The target was a PilZ domain-containing protein from unclassified Candidatus Omnitrophota, and the sequence used may be one domain of it.

Target sequence: MVWNGMDRRKFPRANYKCFVTIRRKDGIQTFTTQTENIGAGGICVILPERLDIFSNTDLIITLIDGGPPLKSAGSVVWTVKSSDPKKAKVNYYDTGIEFVDLTKQQAELIEKIVKDLIALENGK

Starting 68-residue minibinder: DEKRYRIEELLETLRFLRERRRRLIKRFEELIKEDDDSDEVDRLADRIEFLLASEENIYRKLFKILAD

A model of the two together, with the target as the first chain:
Amino acid sequence: MVWNGMDRRKFPRANYKCFVTIRRKDGIQTFTTQTENIGAGGICVILPERLDIFSNTDLIITLIDGGPPLKSAGSVVWTVKSSDPKKAKVNYYDTGIEFVDLTKQQAELIEKIVKDLIALENGK
Amino acid sequence: DEKRYRIEELLETLRFLRERRRRLIKRFEELIKEDDDSDEVDRLADRIEFLLASEENIYRKLFKILAD
């Protein structure tokens, strides 16, 4: 039995702005924006519209500028009104989207890139 | 009035996230007891971490409103 498998430090998240395209599976609409944070479990984004909890999405994420995109299904797990009201009359929504059916290879890629980005930001 | 509505929204969201996280932790613990596939265990850990980070985000928003 491996009790040490609960080490949370192996599953980092980065406050990093990756470009992401989010497409609703139930419609035509897409959003192209930047993540507020990213980890192997999912992303947090700010959107100009509220997505329903449990709605399904297609995600296309560019982890590294100029690199190949990562494609994954996503499921909205939370959405709340954003506290950054300054700019537009349009309401913004903080939105958490969980990756669905992420492969082991995709998860490892995200974790590696996230760790590299954190190290780069600290070590510059 | 608007403050109360926003607090209720955050509490509802928090309740949902906590319930989902508790279910995933329970499944995670079951898999570890069975010496199950480490890949599935790692995937569950990723999902649990995402939910924990999400709950923290919601707590911070709640504290900010209550501090006003």

The site combined target strands carrying Val77, Trp78, Val80, Asp94 and Glu98, loop residues Phe11 and Arg13, and helical residues Lys104 and Glu111. Two binder helices lay against it. All structures and outcomes here were computed, and none was measured. Each design edited the best binder so far, called the baseline.

## Design 1: position 52

With leucine 52 changed to isoleucine, binding was expected to stay level with the baseline. This second-helix residue traded a marginal contact with target Arg8 for packing against target Trp3, to no evident benefit. Leucine stayed.

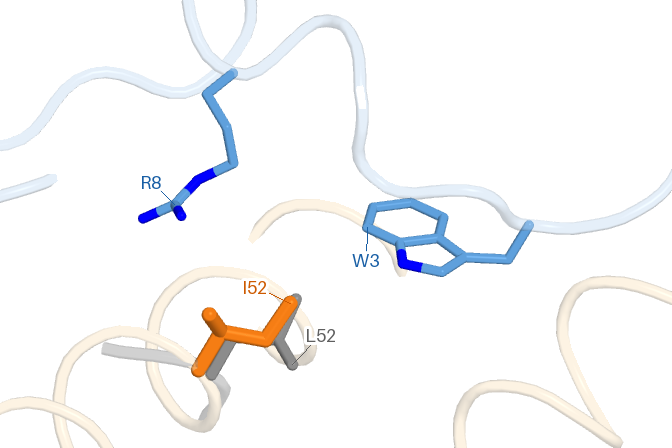
Leucine 52 to isoleucine, with the old side chain gray, the new one orange, and target Trp3 and Arg8 blue. In every panel, a dashed line is a polar contact in that particular model; only those that persist from model to model count as bonds in the text.

## Design 2: positions 42 and 46

Changing aspartate 42 to arginine and aspartate 46 to tyrosine enhanced predicted affinity. On the second helix, Asp42 had only grazed target Phe11, whereas Arg42 packed against target Lys104. Binder Asp46 had sat near the negative charge of target Glu111. Tyr46 hydrogen-bonded to that glutamate, kept the packing on target Phe11 and Ala40, and reached target Ala107. Relief of charge repulsion plausibly helped, although neither edit was tested alone. Both entered the baseline.

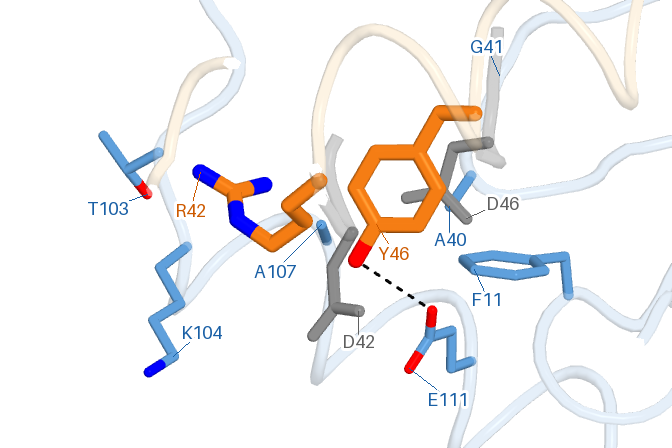
Aspartate 42 to arginine and aspartate 46 to tyrosine, with target Phe11, Ala40, Lys104, Ala107 and Glu111.

## Design 3: position 39

Aspartate 39 to leucine was predicted to preserve the baseline's affinity. Both side chains only brushed target Lys104, which may explain why the charge mattered little. The edit was not kept.

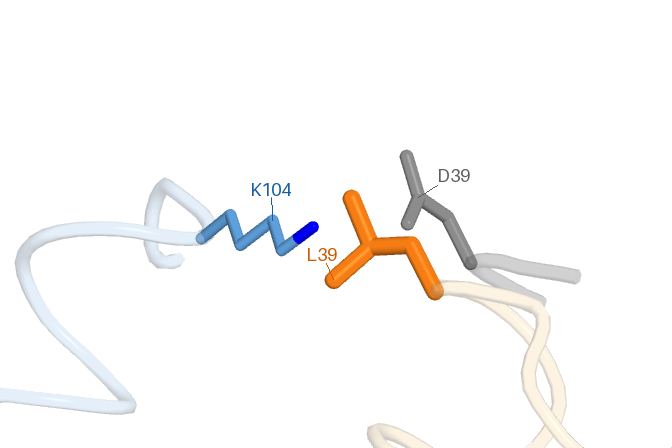
Aspartate 39 to leucine, with target Lys104.

## Design 4: position 54

With serine 54 changed to methionine, binding was expected to fall sharply. The second-helix serine had packed against target Trp78 and hydrogen-bonded to it. Methionine kept the packing and reached target Cys44 but lost the bond, while binder Glu49 lost its salt bridge to target Arg13. The longer side chain may have disturbed the surrounding fit, and serine stayed.

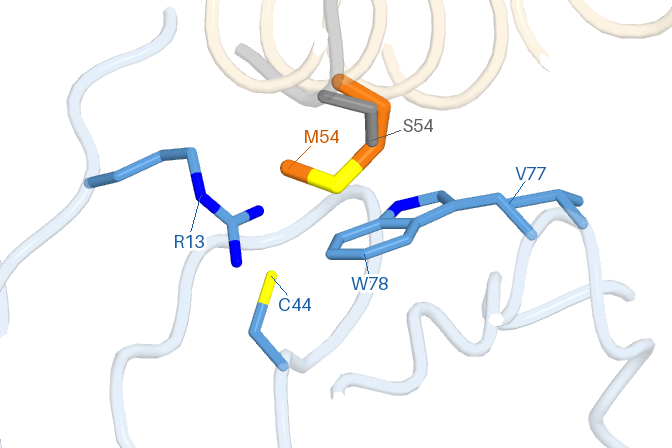
Serine 54 to methionine, with target Arg13, Cys44, Val77 and Trp78.

## Design 5: position 61

Lysine 61 to leucine greatly reduced predicted affinity and was discarded. Late in the second helix, lysine had lain against target Val80 and formed a salt bridge with target Asp94. Leucine barely reached Val80 and could not pair with the acid, suggesting that both length and charge mattered.

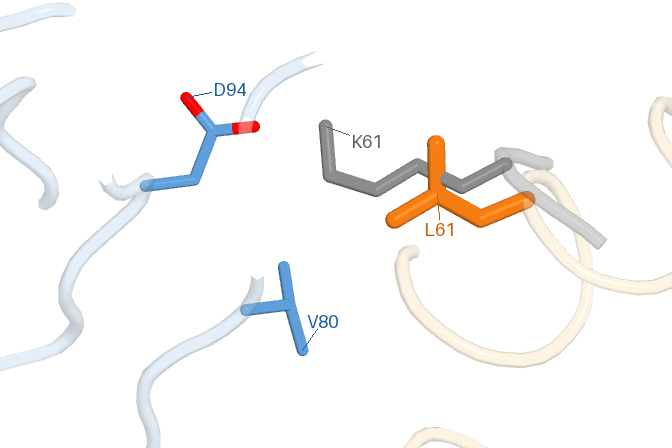
Lysine 61 to leucine, with target Val80 and Asp94.

## Design 6: position 54

Serine 54 to glutamate was predicted to leave affinity far below the baseline's. Glutamate retained the hydrogen bond and packing with target Trp78 and added a salt bridge to target Arg13, but binder Glu49 lost its own bridge to that arginine. Since methionine had also broken that pairing, size seemed a likelier problem than hydrogen bonding. Serine again stayed.

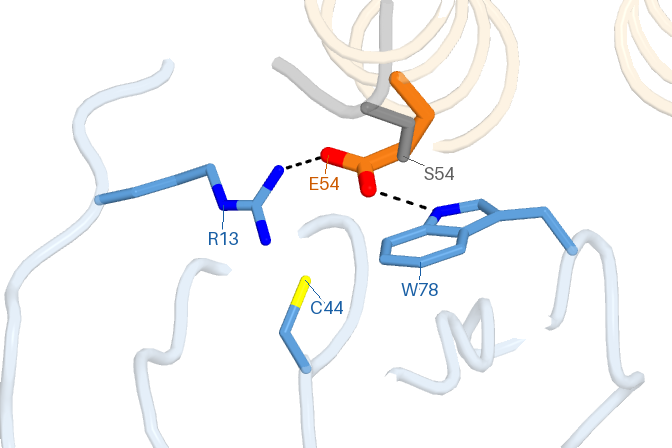
Serine 54 to glutamate, with target Arg13, Cys44 and Trp78.

## Design 7: position 9

Once glutamate 9 was changed to leucine, binding was expected to decrease. From the first helix, glutamate had made a salt bridge to target Arg50, packed on target Val80 and hydrogen-bonded to the backbone of target Lys81. Leucine, unable to make either polar interaction, held no lasting contact and was dropped.

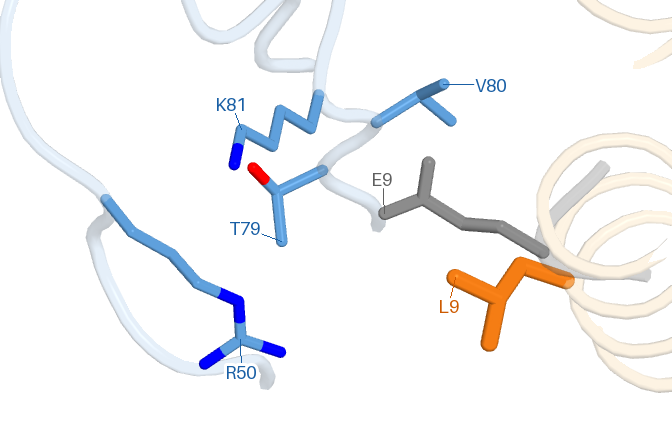
Glutamate 9 to leucine, with target Arg50, Val80 and Lys81.

## Design 8: position 6

Arginine 6 to histidine was neutral for predicted affinity. Packing from this first-helix position moved from target Ser83 to nearby Lys81, apparently an even trade. The baseline was unchanged.

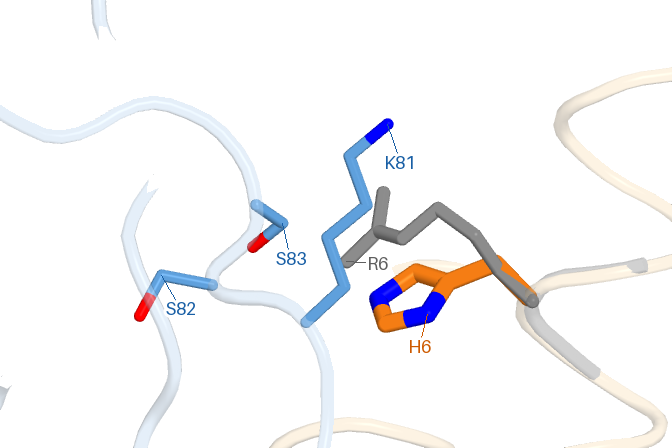
Arginine 6 to histidine, with target Lys81, Ser82 and Ser83.

## Design 9: position 20

Arginine 20 to tyrosine was predicted to enhance affinity over the baseline. At this first-helix position, a hydrogen bond replaced the salt bridge to target Glu98. Elsewhere, binder Asp39 and Arg42 gained salt bridges to target Lys104 and Glu111, respectively. The local exchange did not obviously explain the gain, so those distant pairings may have contributed. Tyr20 joined the baseline.

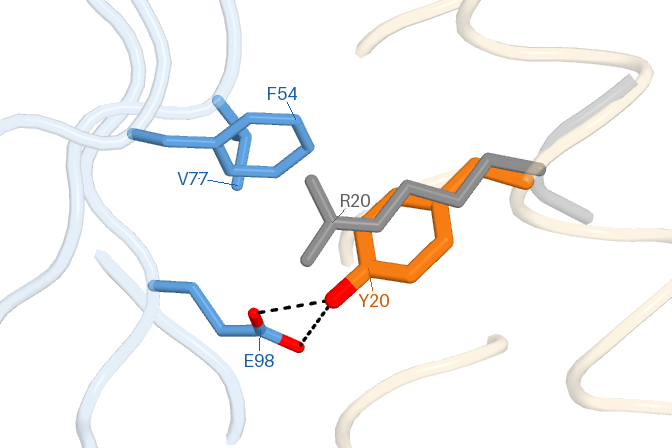
Arginine 20 to tyrosine, with target Phe54, Val77 and Glu98.

## Design 10: position 53

With alanine 53 changed to leucine, binding was expected to weaken. The second-helix alanine had only skimmed target Arg8 and Arg13. Leucine packed against Arg13, but binder Arg60 came near that same positive charge, and binder Asp39 and Arg42 lost their salt bridges. The added bulk may have shifted the helix, and alanine was retained.

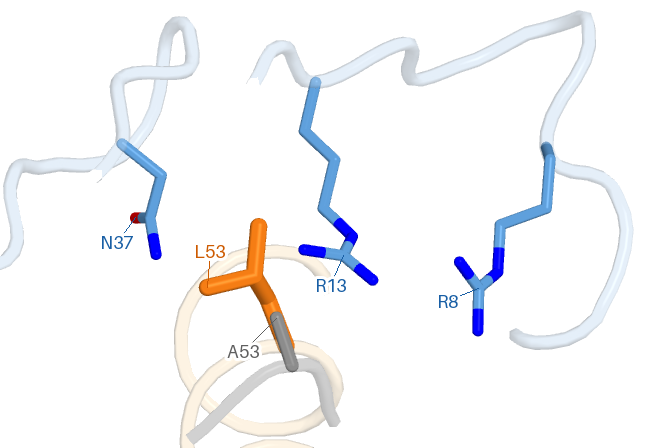
Alanine 53 to leucine, with target Arg8, Arg13 and Asn37.

## Design 11: positions 28 and 49

Changing phenylalanine 28 to histidine and glutamate 49 to glutamine reduced modelled affinity. On the first helix, histidine lost most of phenylalanine's contact with target Trp3. On the second, glutamine still packed on target Phe11 but exchanged salt bridges with target Arg8 and Arg13 for a hydrogen bond to the backbone of target Gly5. Either loss could have been responsible, and neither edit was kept.

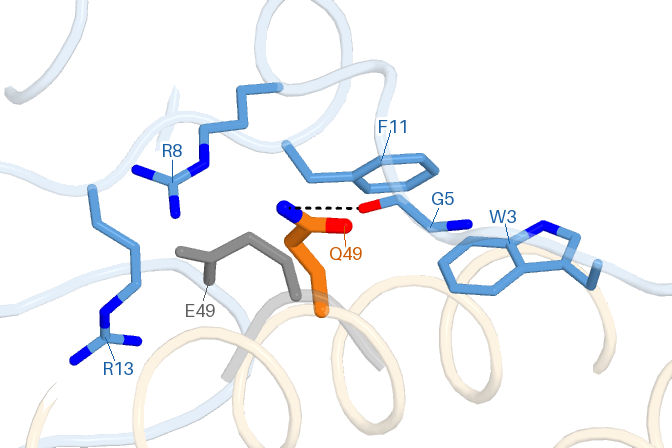
Glutamate 49 to glutamine, with target Gly5, Arg8, Phe11 and Arg13.

## Design 12: position 20

Tyrosine 20 to histidine was predicted to reduce affinity relative to the baseline. Histidine still hydrogen-bonded to target Glu98 and added packing on target Phe54, so its own contacts did not explain the decline. Farther away, binder Asp39 lost its salt bridge to target Lys104. Tyrosine stayed.

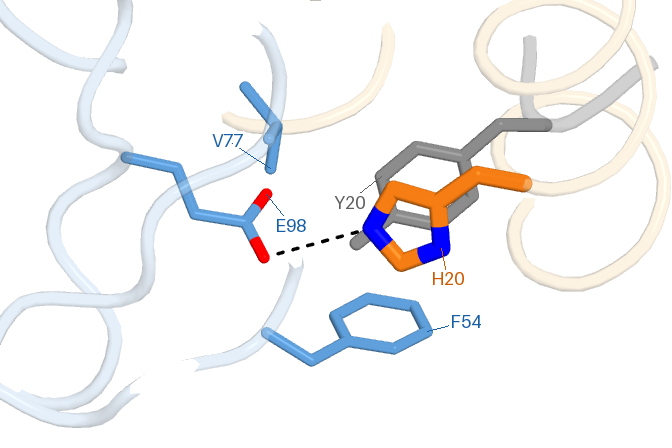
Tyrosine 20 to histidine, with target Phe54, Val77 and Glu98.

## Design 13: position 46

With tyrosine 46 changed to histidine, binding was expected to hold level. Both rings packed against target Phe11, Ala40 and Glu111 and hydrogen-bonded to the glutamate, suggesting that either polar aromatic suited this spot. The baseline kept tyrosine.

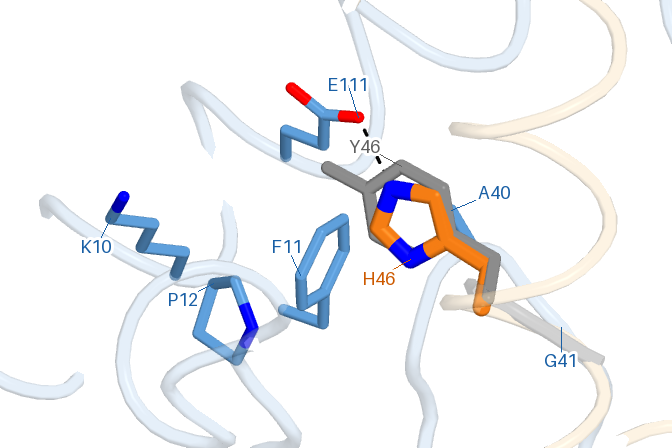
Tyrosine 46 to histidine, with target Phe11, Ala40 and Glu111.

## Design 14: positions 9 and 47

Changing glutamate 9 to isoleucine and arginine 47 to lysine lowered predicted affinity. Isoleucine lost the polar links to target Arg50 and Lys81 and scarcely met target Val80. On the second helix, lysine failed to maintain arginine's packing and salt bridge with target Glu98, despite having the same charge. The result echoed leucine at position 9, but each edit's share was unresolved. Both were dropped.

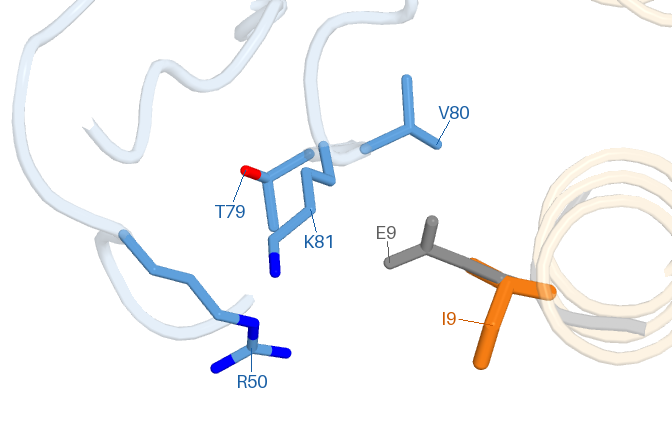
Glutamate 9 to isoleucine, with target Arg50, Val80 and Lys81.

## Design 15: position 25

Isoleucine 25 to valine was predicted to preserve affinity. The shorter first-helix side chain no longer packed on target Trp3, nor did binder Phe28, suggesting that these contacts contributed little. Isoleucine remained.

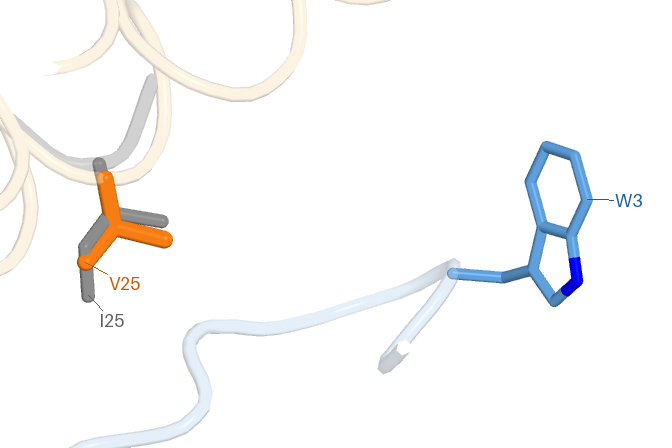
Isoleucine 25 to valine, with target Trp3.

## Design 16: positions 6 and 20

With arginine 6 changed to glycine and tyrosine 20 to methionine, binding was expected to decrease. Glycine gave up packing on target Lys81 and Ser83 and may have loosened the helix. Methionine lay against target Val77 in place of the hydrogen bond to target Glu98, and binder Asp39 and Arg42 lost their salt bridges. The two edits' effects could not be separated, and neither was kept.

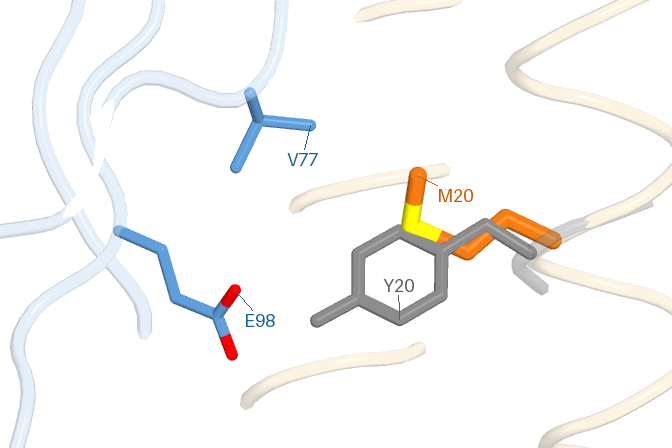
Tyrosine 20 to methionine, with target Val77 and Glu98.

## The resulting binder

Design 9 was the best overall, carrying arginine 20 to tyrosine, aspartate 42 to arginine and aspartate 46 to tyrosine. It was predicted to bind far better than the starting design, with a confidently modelled interface.

Final sequence: DEKRYRIEELLETLRFLREYRRRLIKRFEELIKEDDDSDEVRRLAYRIEFLLASEENIYRKLFKILAD

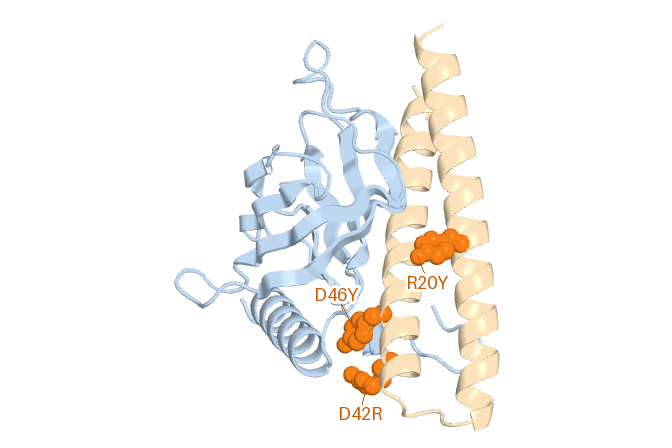
The final complex, with the target pale blue, the binder pale orange and side chains that differ from the start as orange spheres.

## What the predictions favored

The modelled hydrophobic core went untested: binder Phe50 lay across the target's strands, while binder Leu10, Leu17 and Ile58 covered target Trp78 and Val80. Around it, the predictions favored binder glutamate at 9 for target Arg50, lysine at 61 for target Asp94, a small serine at 54 beside target Trp78, and tyrosine at 20 facing target Glu98. Near target Glu111, they favored a hydrogen-bonding ring at binder position 46 together with arginine at 42. Keeping binder Arg47 and Glu49 was supported only by paired edits.

The predictions disfavored larger side chains at binder positions 53 and 54 and hydrophobic replacements at 9 and 61. The single edits at 6, 25, 39 and 52 were tolerated but brought no predicted gain.